The target is a DUF2267 domain-containing protein from Alphaproteobacteria. Its binding site is a helical face with a hydrophobic middle, mostly basic residues toward one end and acidic residues at the other, plus a neighbouring loop near the C-terminus. The binder is a 65-residue, three-helix minibinder.

Target sequence: MSDDQDTPILPEDEQKRIALKEILEAWDSAVDQGVSPEIVASSAIFSALTDMIDLYGEETVAEMVAEWPDRIRDGEFTLKNPS

Starting binder: NNNSRRNRRRFRRLLRLFRAMIRYAERHGLMSEEIIERIEEAREARESGDVDEFQEAVLDLYAAA

A model of the two together, with the target as the first chain:
């Protein structure tokens, strides 16, 4: 439940669309200003983890991240000849 | 010139995201009729060469998933 009943929460699909759009624009803006993509990526991971921990706590976030190595090695995020 | 380089960078990043979203949907059995339609729309937008159009299609796919 939100902290303020007078401030409506957008529909989830609209929230997802806005969130990804803003993130893409922030990456473009940072690179346009001379930031390397690798620094943008590491900064995004660092800041996202701090927000996730504030929301869910350290133990929950650690459990979520624990499955990431297997998903990475399985190629879930790897760009290769997808068919 | 800077605008063209910026657009090529944006296009490449969108292409990486798009392919990752397709791979994710395939691996997790999420290929509903809506998701397939969004993927096809994004392919058409990619082929158009208009990076803004491609971005909008990728955003629509992400929102639907």
């Amino acid at each position: 439940m939100s902290d303020d009943q007078d401030t409506p929460i957008l529909p989830e699909d609209e929230q997802k669309r806005i969130a990804l759009k803003e993130i893409l624009e922030a990456w473009d803006s940072a690179v346009d200003q001379g930031v390397s993509p690798e620094i943008v990526a590491s900064s995004a991971i660092f800041s996202a983890l701090t927000d996730m921990i504030d929301l869910y706590g350290e133990e929950t976030v650690a459990e979520m991240v624990a499955e990431w190595p297997d998903r990475i090695r399985d190629g879930e995020f790897t760009l290769k000849n997808p068919s | 010139n800077n605008n063209s380089r910026r657009n090529r960078r944006r296009f490449r990043r969108l292409l990486r995201l798009f392919r990752a979203m397709i791979r994710y949907a395939e691996r997790h059995g999420l290929m509903s009729e809506e998701i397939i339609e969004r993927i096809e729309e994004a392919r058409e937008a990619r082929e158009s060469g208009d990076v803004d159009e491609f971005q909008e299609a990728v955003l629509d796919l992400y929102a639907a998933a």

Every structure and binding outcome here is computed, and none is measured.

At the start, binder helix 1 presents R6, R9 and R10 to the target's acidic D28 and D32, lays R13 against target L24 and W27, and reaches the target loop with R23. On binder helix 3, L59 nestles among target R17, L20 and K21, while E56 and D60 pair with target R17. This design is the first lead, and each mutant is made from, and compared with, the current lead.

The interaction made by the E26P+E56V mutant is predicted to lose strength against the current lead. Valine at binder position 56 gives up the salt bridge to target R17. Position 26 has no stable contact either way, but proline could strain helix 1, so either substitution may be responsible.

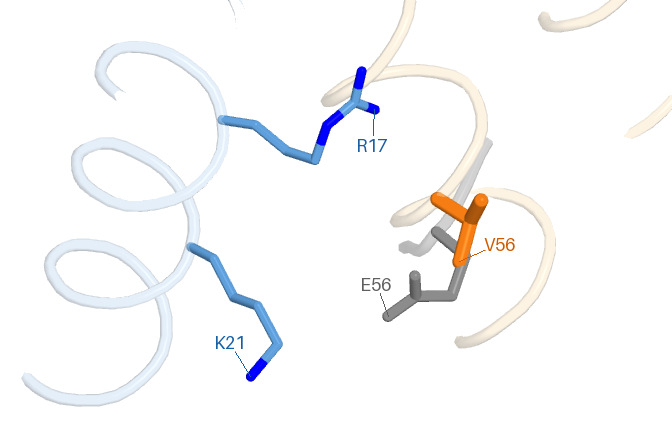
E56V beside target R17 and K21, with the old side chain in gray, the new one in orange and target residues in blue. These views use one predicted model apiece and draw its polar contacts as dashes; the discussion ignores those that don't recur across predictions.

If we introduce R6V+E56D, we can expect looser binding. Binder D56 keeps the salt bridge to target R17, whereas V6 cannot pair with target D32 and only grazes it. Binder R23 also loses its hydrogen bond to the target G75 backbone. The missing charge at position 6 is a plausible cause, though it is not tested alone.

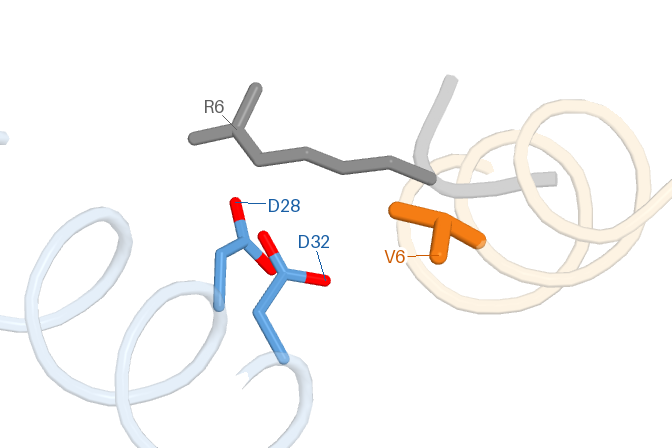
R6V with target D28 and D32.

R23E probably leaves the binder holding the target less tightly, as modelled. Glutamate turns a like-charge encounter with target K80 into a salt bridge, which sounds attractive. But the arginine's hydrogen bond to the target G75 backbone goes, along with its packing against G75 and E76, and those contacts seem to be worth more.

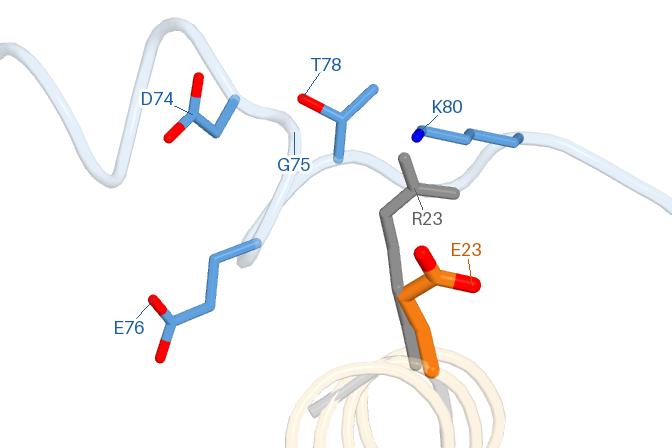
R23E at the target loop, including G75, E76 and K80.

Predicted affinity following L17N turns out essentially unchanged. Both side chains merely brush target L24, which may be why a polar residue is tolerated. Binder R10 loses its salt bridge to target D28 and binder Q55 its packing on target L24, at no evident cost. The substitution is not kept.

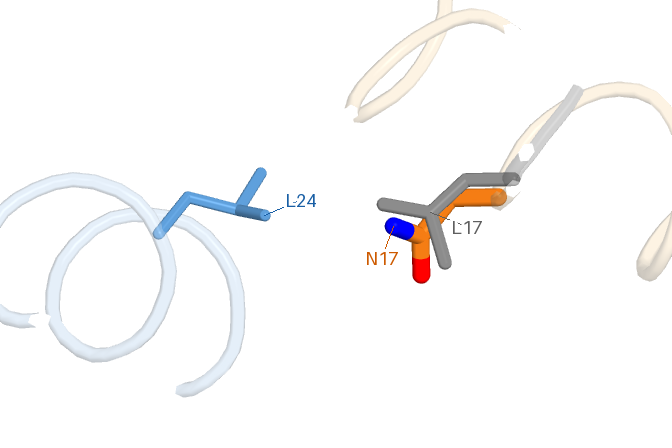
L17N next to target L24.

Computed binding after R19M remains comparable. The arginine rests on target L79 and P82, while methionine only skims L79, and binder R27 picks up contact with target E76. The packing at position 19 therefore looks dispensable, and the current lead stays as it is.

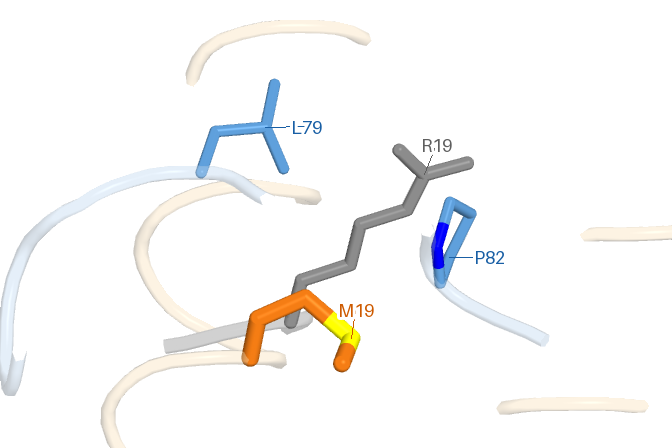
R19M with target L79 and P82.

Our model estimates that Y24P+Q55E boosts binding. Binder position 55 trades packing on target L24 for a salt bridge to K21, despite the target's E25 nearby, and binder E56 now pairs with that lysine too. Proline at 24 touches target E76 as tyrosine does. The added charge pairing is the likelier explanation, but the substitutions are not separated. Both go into the new lead.

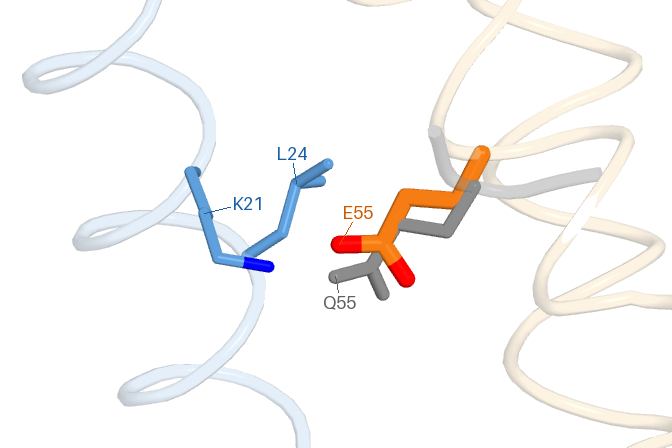
Q55E with target K21 and L24.

The R10A+R19Q+A65H mutant is predicted to lose a great deal of binding strength. Alanine at 10 removes the packing and salt bridge with target D28, and two binder links vanish elsewhere: E56 to target K21, and Y62 to target K16. Binder Q19 gains a hydrogen bond to the target K80 backbone, apparently too little to compensate, while position 65 stays marginal.

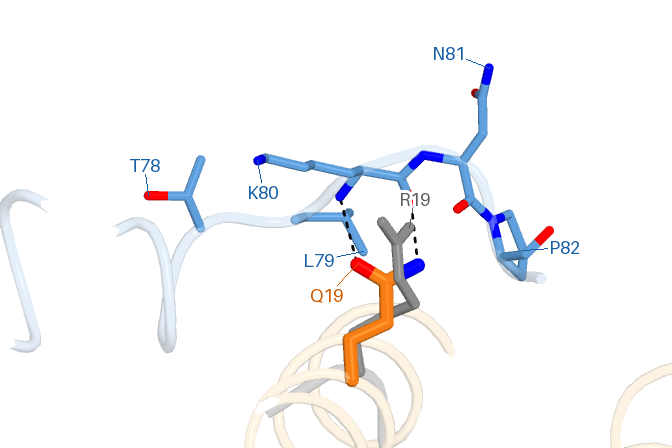
R19Q along target residues T78 to P82.

With L59D+D60W, we can expect much looser binding. No reliable bound arrangement emerges, so only the old contacts can guide us. Aspartate puts a charge where binder L59 fits against target L20 and the long side chains of R17 and K21, and tryptophan cannot replace binder D60's salt bridge to target R17. Either could undermine the docking of helix 3.

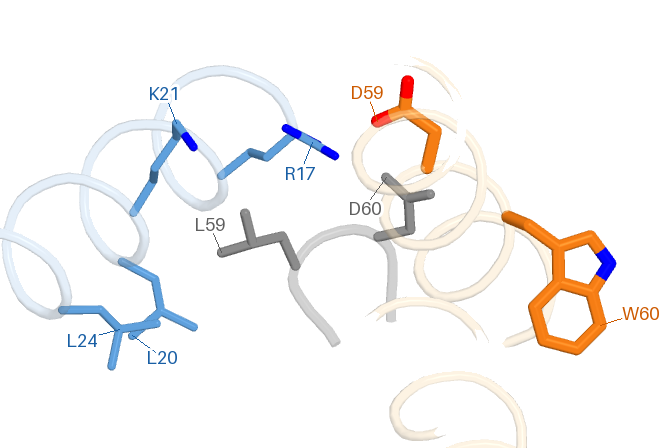
L59D+D60W overlaid on the current lead's pose, with target R17, L20, K21 and L24.

By prediction, R9F+R13W leaves the binder attached far less tightly. The aromatic rings do find partners: binder F9 lies on target W27, D28 and V31, and binder W13 on target L20 and L24. However, the arginines' salt bridges to target D32 and D28 disappear, as does binder E56's to target K21. Even with binder R6 now reaching target D28, extra hydrophobic contact seems a poor exchange for those charges.

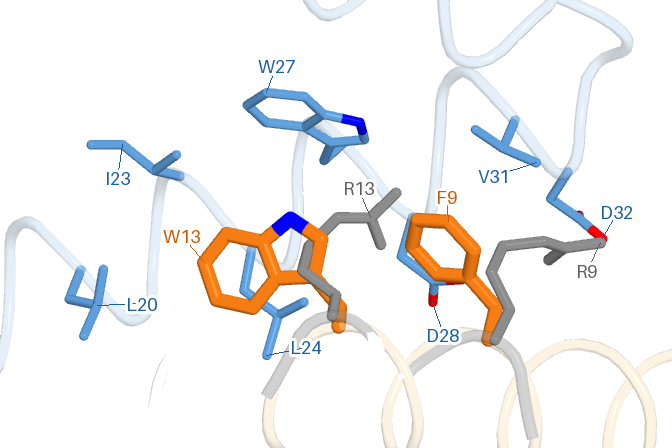
R9F+R13W against the target helix, including L20, L24, W27, D28 and D32.

Computed affinity following A20N+P24H turns out lower. Binder N20 still contacts target F77, but brings a polar amide to an aromatic surface, and H24 only grazes target R71 and E76. Binder R27 gains a salt bridge to target D74, while binder R10 and R13 both lose theirs to target D28, suggesting that helix 1 settles differently.

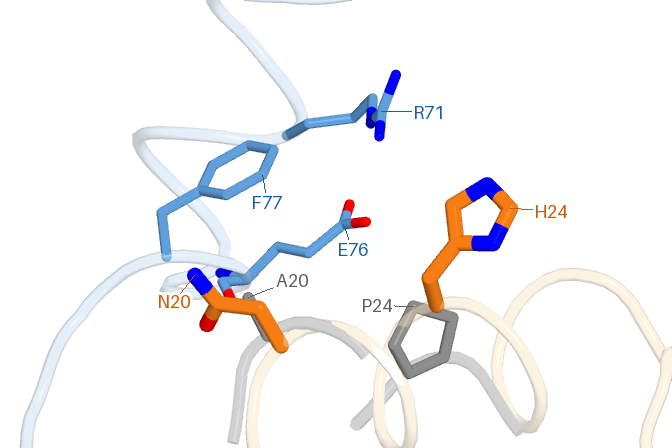
A20N+P24H with target R71, E76 and F77.

Modelled binding after R23L+L59Q deteriorates sharply, and the binder can no longer be placed with confidence. Leucine cannot supply binder R23's hydrogen bonds to the target backbone at G75 and T78, and glutamine makes the contact with target L20 polar. This echoes the earlier mutant with a polar residue at 59, although neither isolates that position.

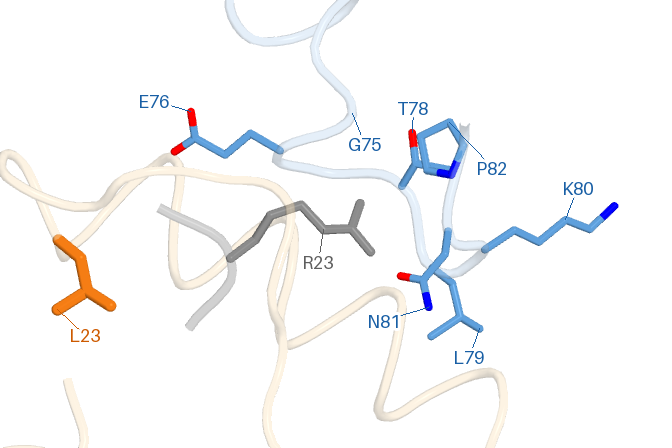
R23L overlaid on the current lead's pose, near target G75, E76 and T78 to P82.

Our model estimates that R19S strengthens binding. Serine only lightly touches target E76, T78 and L79, where arginine packs against L79, and binder R23 stops packing on target E76. The contacts do not explain the gain, but as a lone substitution it earns the credit, and S19 joins the current lead.

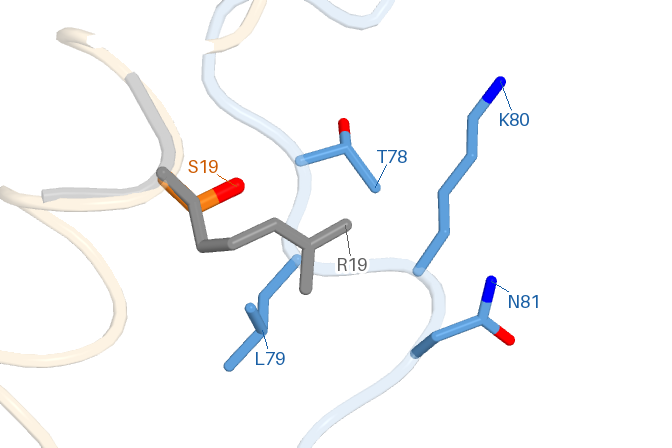
R19S beside target residues T78 to N81.

The interaction made by R9I+R10H+E56V is predicted to be far weaker. Binder I9 abandons target D28, V31 and D32 for P37, H10 offers target D28 a hydrogen bond in place of a salt bridge, and V56 lets go of target R17 and K21. Losing charge pairs on both helices at once may account for the size of the drop.

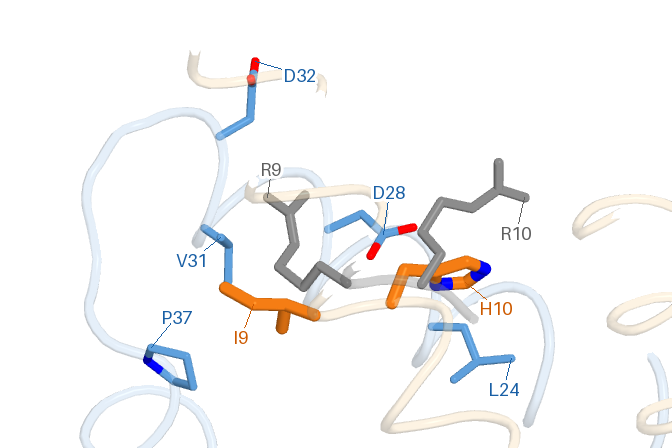
R9I+R10H with target L24, D28, V31, D32 and P37.

If we introduce R13Q+S19H+A65M, the expected result is much looser binding. Glutamine at 13 hardly reaches target L24, W27 and D28, where arginine supplies both packing and charge. Binder H19 hydrogen-bonds to the target T78 backbone, M65 stays peripheral, and binder R6 loses its salt bridge to target D32. Position 13 is a reasonable suspect, with the other two untested alone.

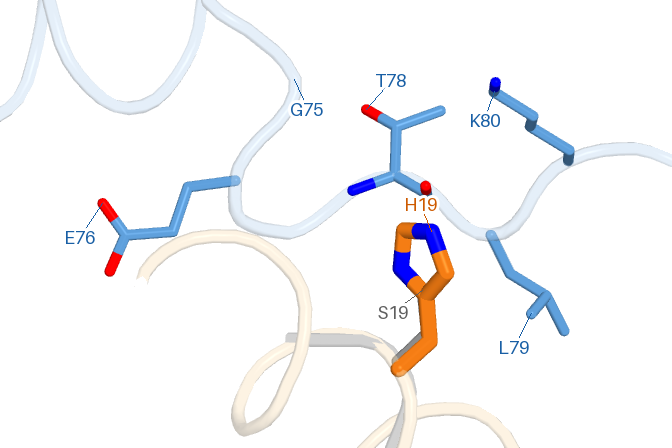
S19H at the target loop, including T78 and L79.

N1S+P24T+A65M probably leaves the binder gripping more tightly, going by the prediction. Threonine brings a hydroxyl to position 24 and forms a hydrogen bond with target E76, which proline cannot donate. Binder R23 regains packing on that glutamate, and binder R27 settles against target R71 despite their like charges. Positions 1 and 65 make little or no contact, so T24 is the most plausible contributor, though unproven. All three carry forward.

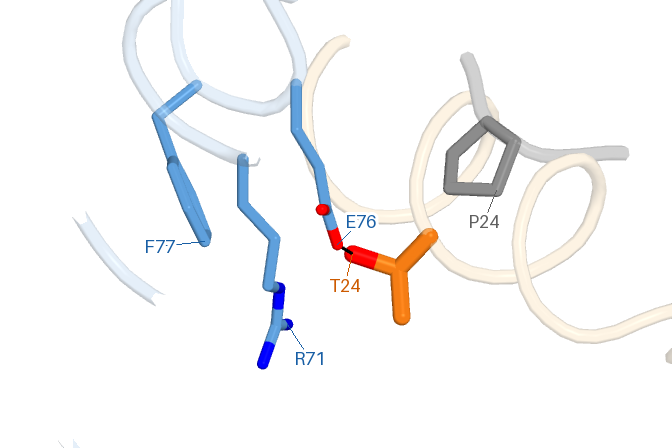
P24T with target R71, E76 and F77.

Predicted affinity following S19H+M21L+M65Q comes out lower. Binder H19 again bonds to the target T78 backbone and leans on L79, while position 21 loses its faint touch on target L20 and position 65 still only brushes target K16. More loop contact is no guarantee of improvement, and the contacts point to no clear culprit.

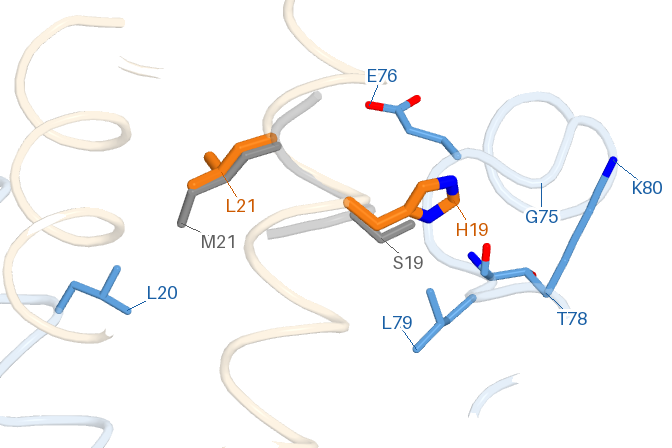
S19H+M21L with target L20 and loop residues including T78 and L79.

Computed binding after R9Y+M21I+E55T deteriorates. Tyrosine at 9 hydrogen-bonds to target W27 and keeps contact with V31, but forfeits the salt bridges to D28 and D32. Binder T55 loses target K21 and L24, I21 has no stable contact, and binder R13 slips off target W27. Lost charge pairing is again a likely cause.

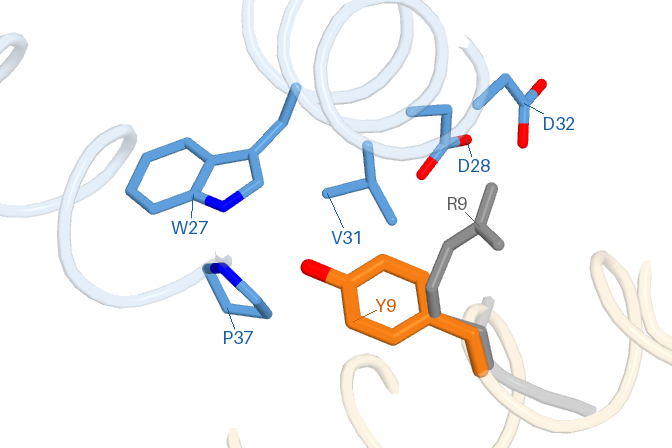
R9Y with target W27, D28, V31, D32 and P37.

Our model estimates that E37R makes no real difference to binding. This position lies on binder helix 2 and has no lasting contact with the target as either residue, which presumably explains why even a charge reversal passes unnoticed. It is not adopted.

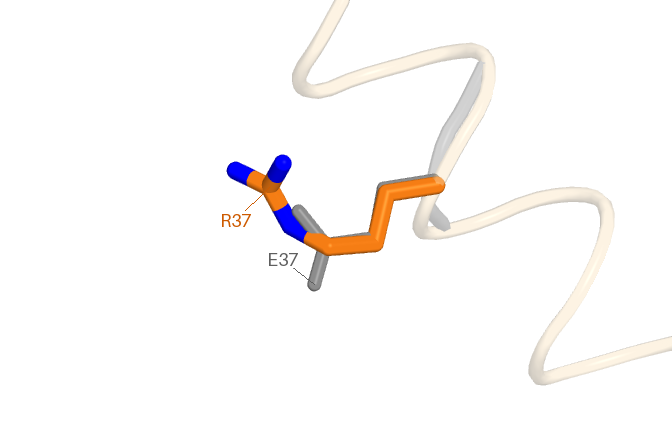
E37R, with no target residue close enough to draw.

The R23V+E34R mutant is predicted to lose strength against the current lead. Valine at 23 still touches target E76 but cannot hydrogen-bond to the G75 backbone. A new salt bridge from binder R34 to target D13, and new contacts with target P82 and S83, apparently fail to make up for it, in line with R23E.

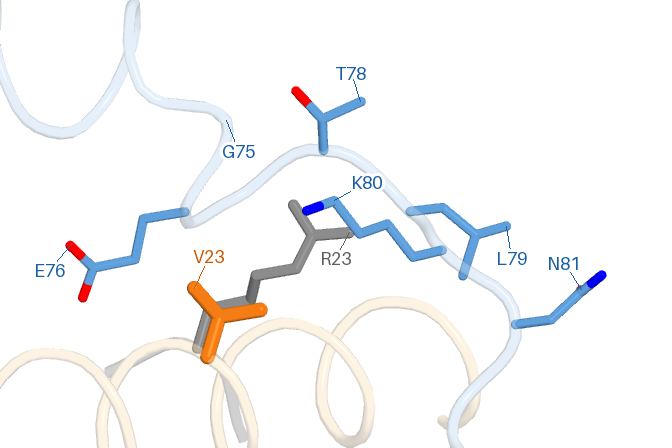
R23V at the target loop, including G75 and E76.

The best design overall carries N1S+R19S+Y24T+Q55E+A65M relative to the start. It is predicted to bind far better than the starting binder, with a confidently modelled interface.

Final binder: SNNSRRNRRRFRRLLRLFSAMIRTAERHGLMSEEIIERIEEAREARESGDVDEFEEAVLDLYAAM

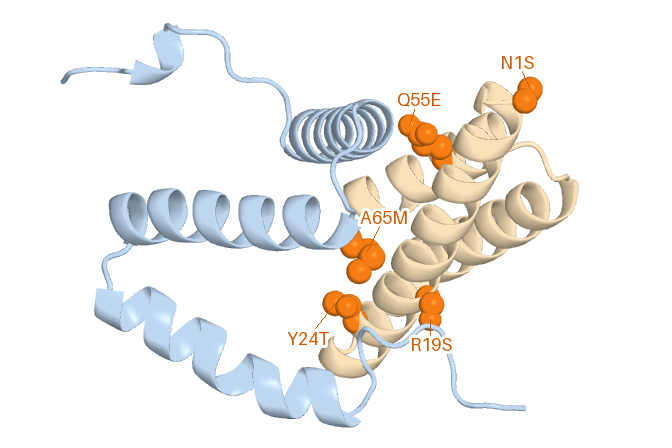
The final complex, with the target in pale blue, the binder in pale orange and side chains that differ from the start as orange spheres.

For this target, the predictions favor matched charges on either side of a hydrophobic centre. On binder helix 1, that means arginines at 6, 9, 10 and 13 facing target D28 and D32, with R13 also covering target L24 and W27. On helix 3, it means acidic residues at 55, 56 and 60 for target R17 and K21, around a leucine at 59 that packs on target L20 alongside binder Y62. At the target loop, they favor binder R23 bonding to the target G75 backbone, threonine at 24 bonding to target E76, and serine at 19.

They disfavor trading those interface arginines for aromatic or other neutral residues, removing the helix 3 acids, or making position 59 polar, although most of that evidence comes from combined substitutions. Be wary of any new contact that costs one of these anchors: even a fresh salt bridge does not rescue predicted binding when binder R23 is replaced.